# A nanobody against a Mycobacteriaceae transposase

The target is a transposase from Mycobacteriaceae, or possibly one domain of it.

Target sequence: MPFLGCDHGSVAVGGLPEIDVARVQRWCAGQVPEHVRDQVRVECDVAPRHLTICECRPPWREDFGPDWTRFPIARLHYTKATGLWTLYWRDSNEKYHRYAPLDPSPQVQDLLDYLDARADPIFWG

Starting nanobody, numbered sequentially along the chain: QVQLQESGGGLVQAGGSLRLSCAASGRTFSTYAMGWFRQAPGKEREFVAAVSPGGGRTYYADSVKGRFTISRDNAKNTVFLQMNSLKPEDTAVYYCAGSRLLFALQSPEIVDYWGKGTQVTVSS

All structures and effects described here are computed, and none has been confirmed by experiment.

## Mutant 1: A104->G and Q106->L

The CDR3 swaps A104->G and Q106->L leave predicted binding essentially unchanged. Q106 hydrogen-bonds to the backbone of target Q39 and rests against target W60. Leucine cannot make that bond, but it keeps W60 and adds target R57, while position 104 only grazes the target with either residue. New packing, including binder F103 on target T69, may offset the lost bond. The starting design remains the parent sequence.

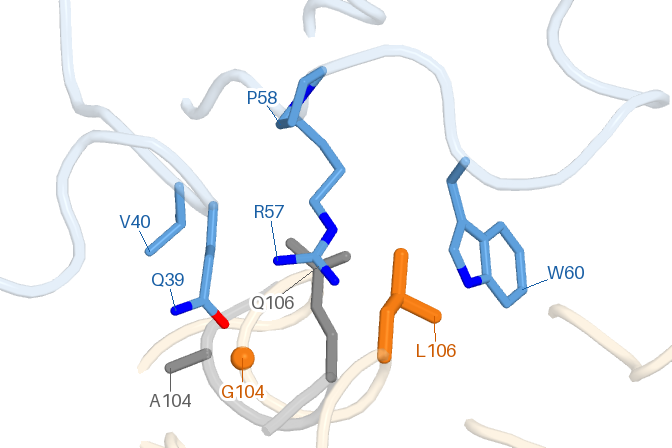
Q106->L and A104->G near target Q39, V40, R57 and W60, with old side chains in gray, new ones in orange and target residues in blue. In every panel, a dashed line is a polar contact in that particular model; a bond that most other predictions lack is treated as absent in the text.

## Mutant 2: L102->E

L102->E, in CDR3, is predicted to impair binding. L102 uses its backbone to hydrogen-bond to target E55, which lies in a strand. The mutant cannot be placed reliably on the target, so its contacts are unknown, but a second carboxylate near E55 would plausibly be repelled. Leucine stays.

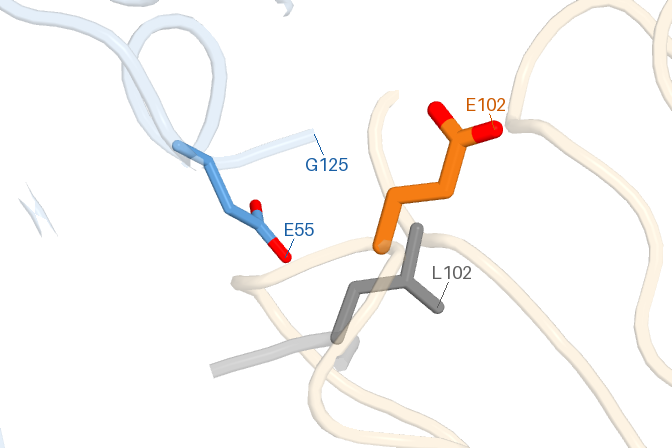
L102->E beside target E55 and G125.

## Mutant 3: S30->D, L101->K and F103->V

With S30->D in CDR1 and L101->K and F103->V in CDR3, predicted affinity is lower. In the parent sequence, S30 only brushes target P121, L101 lies against target V42 and E55, and F103 spreads across target V40, E55, C56, R57 and F71. Valine is probably too small to cover that patch, and lysine puts a charge where leucine packed. The mutant has no dependable binding geometry, and the three effects cannot be separated. None of the swaps is kept.

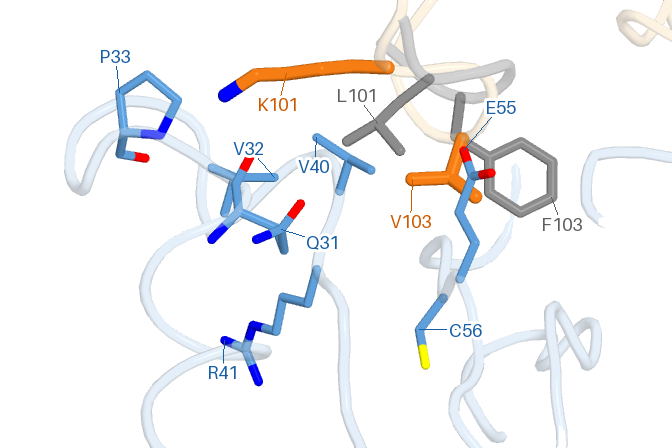
F103->V and L101->K, overlaid on the parent's pose, near target V32, V40, E55 and C56.

## Mutant 4: S52->I and G54->L

The CDR2 pair S52->I and G54->L is predicted to impair binding severely. Both original residues hydrogen-bond to the backbone of G125, the last residue of the target chain, S52 through its side chain and G54 through its backbone. Isoleucine has no hydroxyl, and two bulky hydrophobic groups may crowd this close approach. That remains an inference, since no convincing complex emerges. The parent sequence is unchanged.

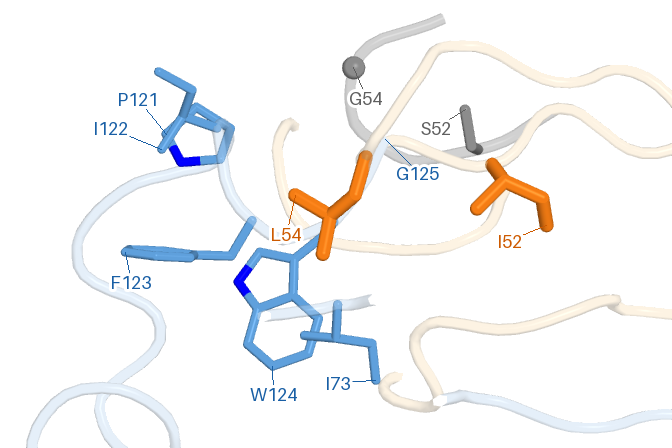
G54->L and S52->I, overlaid on the parent's pose, beside target P121 through G125.

## Mutant 5: T31->K and L102->F

Combining T31->K in CDR1 with L102->F in CDR3 is predicted to improve binding. T31 makes a backbone hydrogen bond to target R118 and packs against R118, D120 and P121. K31 retains only the R118 packing, but it hydrogen-bonds to the backbone of target A117. That residue lies at the end of a helix, where exposed carbonyls often suit lysine.

F102 preserves the backbone bond to target E55, while binder F103 loses touch with target V40. The contacts do not reveal which swap supplies the gain, and both enter the parent sequence.

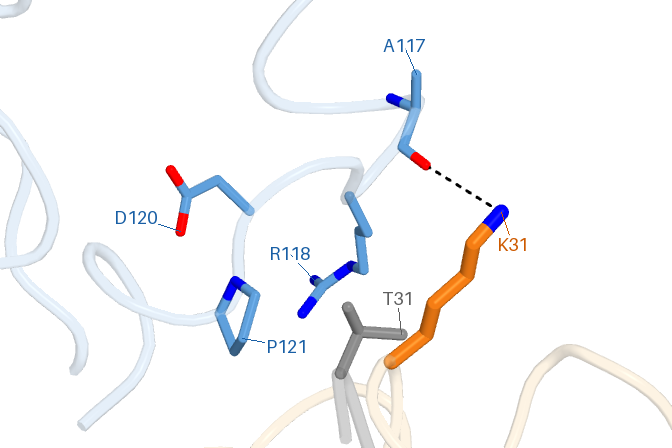
T31->K beside target A117, R118, D120 and P121.

## Mutant 6: S107->V

Predicted affinity is higher with S107->V in CDR3. Serine hydrogen-bonds to target Q39, whereas valine packs against both Q39 and V36, and binder I110 now reaches target P33. This target loop is rich in nonpolar side chains, so covering it seems worth more than one hydrogen bond that water could also supply. V107 is carried forward.

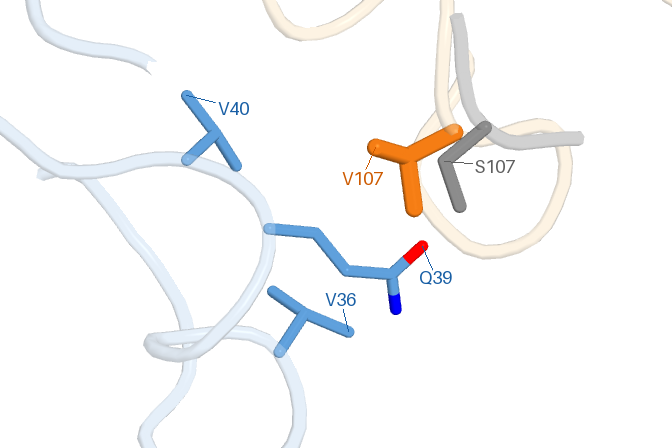
S107->V against target V36, Q39 and V40.

## Mutant 7: R100->K

The CDR3 swap R100->K lowers predicted affinity. In the current parent sequence, R100 forms a salt bridge with target D116 and hydrogen-bonds to its backbone. It also packs against target R118 despite their like charges. Lysine keeps only a backbone hydrogen bond to R118. Positive charge alone is apparently insufficient: the longer reach and flat, multi-donor guanidinium group of arginine probably let it engage both residues. Arginine stays.

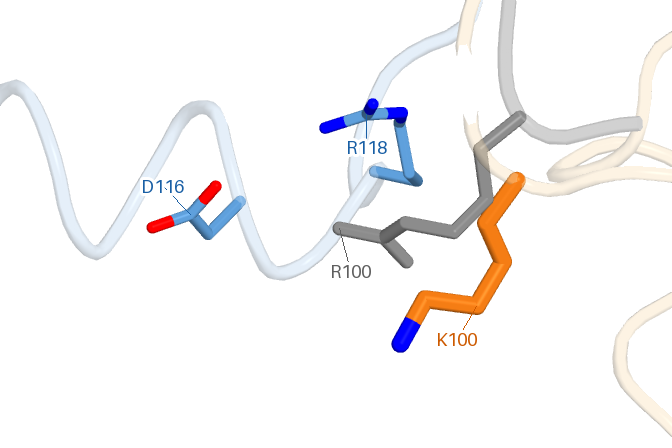
R100->K beside target D116 and R118.

## Mutant 8: G56->Y and I110->L

Together, G56->Y in CDR2 and I110->L in CDR3 are predicted to improve binding. G56 hardly reaches target G125, but Y56 packs against it and adds a backbone-to-backbone hydrogen bond. L110 covers target P33 and V36, as isoleucine does. The visible change is at position 56, although a better fit of leucine could also contribute. Both swaps join the parent sequence.

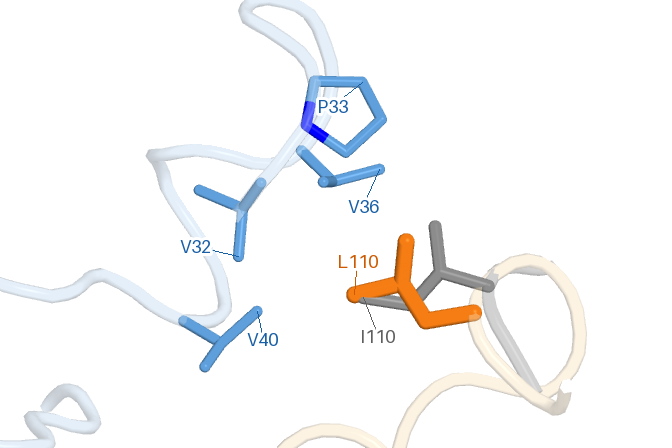
I110->L beside target V32, P33, V36 and V40.

## Mutant 9: G54->D and R100->K

When G54->D in CDR2 accompanies R100->K in CDR3, predicted affinity is much lower. D54 packs against target P121 and G125 but loses the backbone bond that glycine makes to G125. Binder S52, G55 and Y56 lose their bonds to G125 too, while binder R57 gains one and L101 meets target W124.

K100 again fails to engage target D116, though this time it packs against R118. The lysine is unfavorable by itself in mutant 7, and the rearrangement of CDR2 may add to its cost. Neither swap is retained.

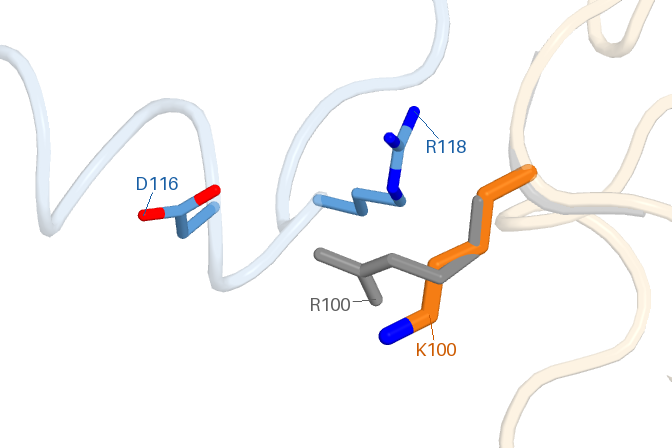
R100->K with target D116 and R118.

## Mutant 10: G54->D, R57->N and A104->G

G54->D and R57->N in CDR2, along with A104->G in CDR3, are predicted to improve binding. Once more, positions 52, 54, 55 and 56 give up their hydrogen bonds to target G125. D54 now lies against target P121 and I122, binder S30 and P53 also pack on P121, and L101 gains target W124. N57 keeps the arginine's contact with target F71 and hydrogen-bonds to the G125 backbone. Position 104 still only skims target V40 and E55.

Broader packing on the target's tail may repay the lost bonds. Aspartate at 54 is evidently acceptable in this company, with R100 intact, but no single swap can take the credit. All three pass into the parent sequence.

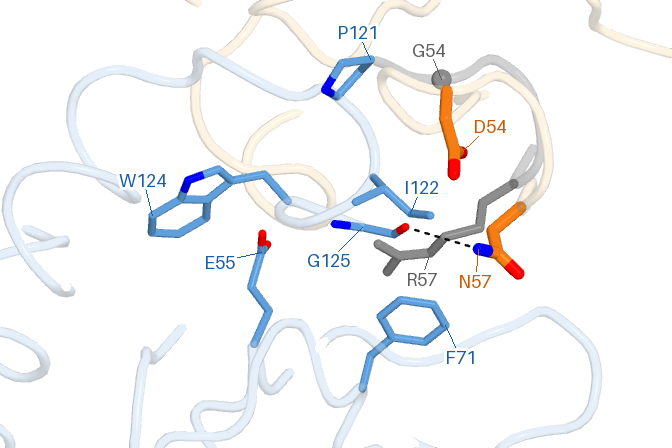
R57->N and G54->D near target F71, P121, I122, W124 and G125.

## Mutant 11: F103->W

Enlarging the CDR3 aromatic with F103->W is predicted to impair binding. Tryptophan keeps the backbone bond to target E55 and packs on V40, E55, C56, R57 and F71, but it loses T69. The larger ring thus reaches no new residue, which suggests that phenylalanine better matches the shape of this surface. F103 stays.

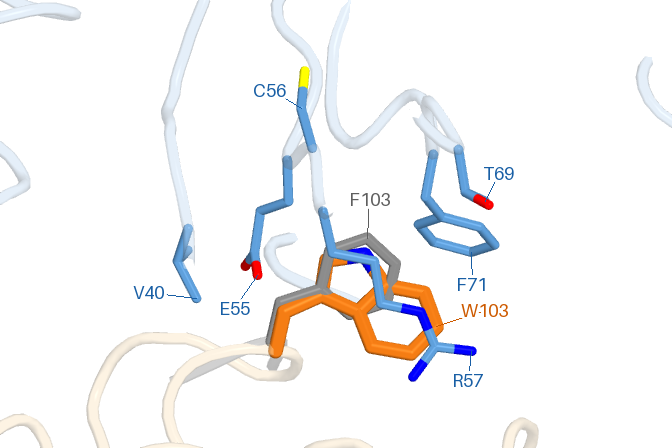
F103->W against target V40, E55, C56, R57, T69 and F71.

## Mutant 12: D54->S and V107->I

For D54->S in CDR2 with V107->I in CDR3, predicted affinity is lower. S54 hydrogen-bonds to target G125 through both backbone and side chain, and binder S52 recovers its bond there. In exchange, position 54 leaves target P121 and I122, S30 leaves P121, and both the N57 bond and the F102 packing on G125 disappear. I107 adds target V40 to valine's contact with Q39.

Extra hydrogen bonds to G125 may be a poor trade for packing on the tail, though the isoleucine could also be responsible. The parent sequence stands.

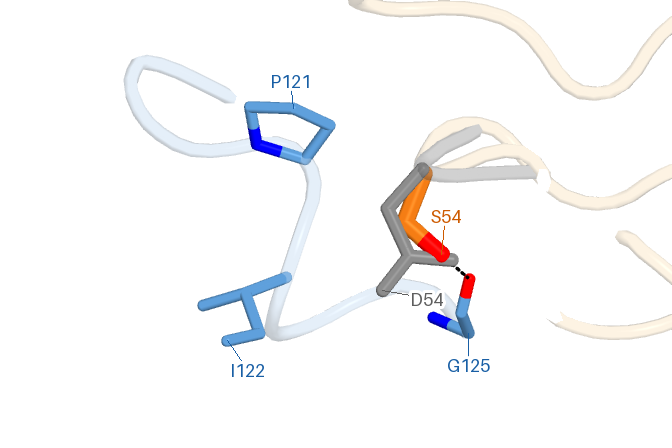
D54->S beside target P121, I122 and G125.

## Mutant 13: L110->G

L110->G, in CDR3, causes a steep fall in predicted affinity. Leucine covers the nonpolar cluster of target P33, V36 and V40, and without it the modelled placement of the nanobody becomes uncertain. Glycine probably leaves that patch uncovered and may also loosen the binder's loop. L110 is retained.

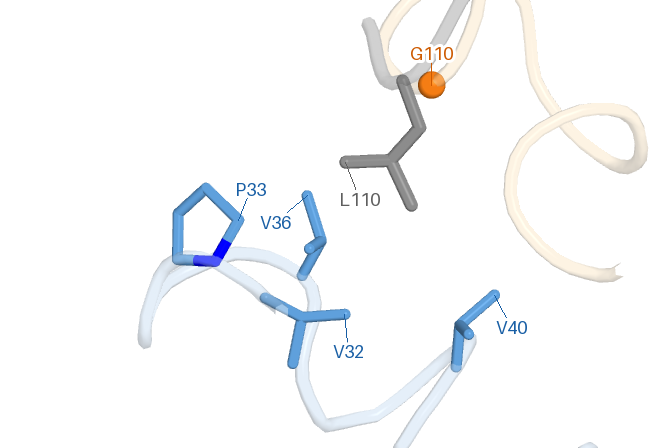
L110->G, overlaid on the parent's pose, near target V32, P33, V36 and V40.

## Mutant 14: R100->A and L101->R

The adjacent CDR3 swaps R100->A and L101->R are predicted to impair binding greatly. Alanine cannot reproduce the R100 salt bridge to target D116 or its extended packing against R118. L101 rests on target E55 and W124, and although arginine might in principle pair with E55, no trustworthy complex results. As in mutant 3, a positive residue at 101 accompanies a loss, but in neither case is it tested alone. Both swaps are dropped.

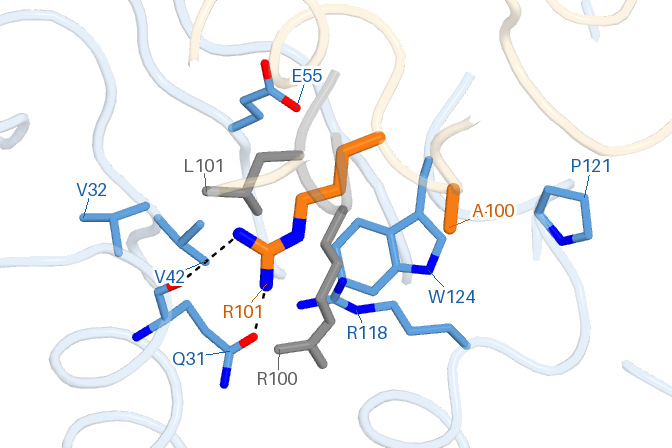
L101->R and R100->A near target V42, E55, R118 and W124.

## Mutant 15: Y59->H, F102->A and G104->I

With Y59->H in CDR2 and F102->A and G104->I in CDR3, predicted affinity is far lower. In the parent sequence, Y59 packs against target R57, F102 packs against G125 while its backbone bonds to E55, and G104 sits at the edge of V40 and E55. Shrinking two aromatics may remove useful packing, and a branched side chain at 104 may distort the loop. The mutant's placement is too uncertain to tell these apart, and it is set aside.

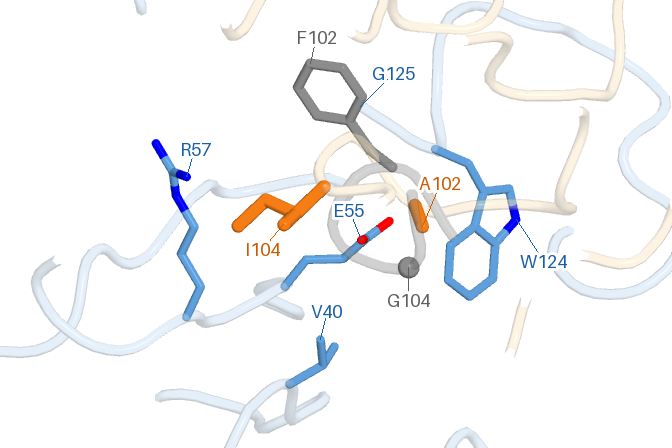
F102->A and G104->I, overlaid on the parent's pose, near target V40, E55, R57 and G125.

## What the target asks of a binder

The best design is mutant 10, whose predicted binding is far better than that of the starting nanobody and whose interface is modelled with confidence. It carries T31->K, G54->D, G56->Y, R57->N, L102->F, A104->G, S107->V and I110->L.

Final sequence: QVQLQESGGGLVQAGGSLRLSCAASGRTFSKYAMGWFRQAPGKEREFVAAVSPDGYNTYYADSVKGRFTISRDNAKNTVFLQMNSLKPEDTAVYYCAGSRLFFGLQVPELVDYWGKGTQVTVSS

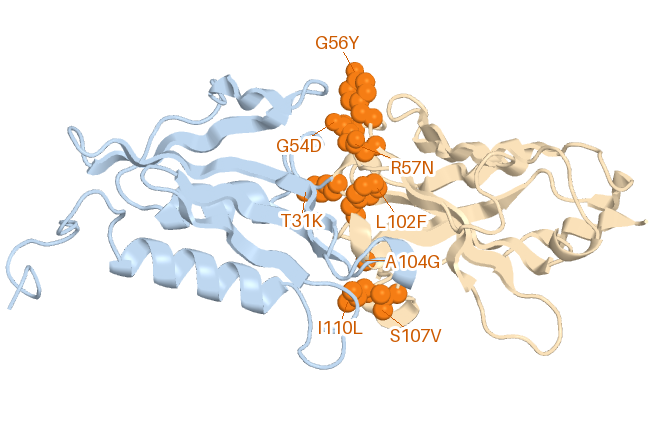
The final complex, with the target in pale blue, the nanobody in pale orange and the side chains that differ from the start as orange spheres.

The predictions favor an interface carried largely by CDR3. Single swaps support arginine at 100 for target D116 and R118, phenylalanine at 103 for the strand surface around E55 and F71, valine at 107 near Q39, and a hydrophobic side chain such as leucine at 110 over P33, V36 and V40. The backbones of 102 and 103 should stay hydrogen-bonded to target E55. Combined swaps point, less firmly, to hydrophobic residues at 101 and 102 and a small one at 104.

In CDR1 and CDR2, the favored arrangement has K31 bonded to the backbone of target A117, P53 and D54 packed against the tail around P121, and N57 bonded to G125. These residues are supported as a set, and more hydrogen bonds to G125 do not guarantee higher predicted affinity.

The predictions argue against lysine at 100, glutamate at 102, tryptophan at 103 and glycine at 110. With less certainty, they also discourage a positive charge at 101, small side chains at 100, 102 or 103, a bulky one at 104, and large hydrophobic residues at 52 and 54 together.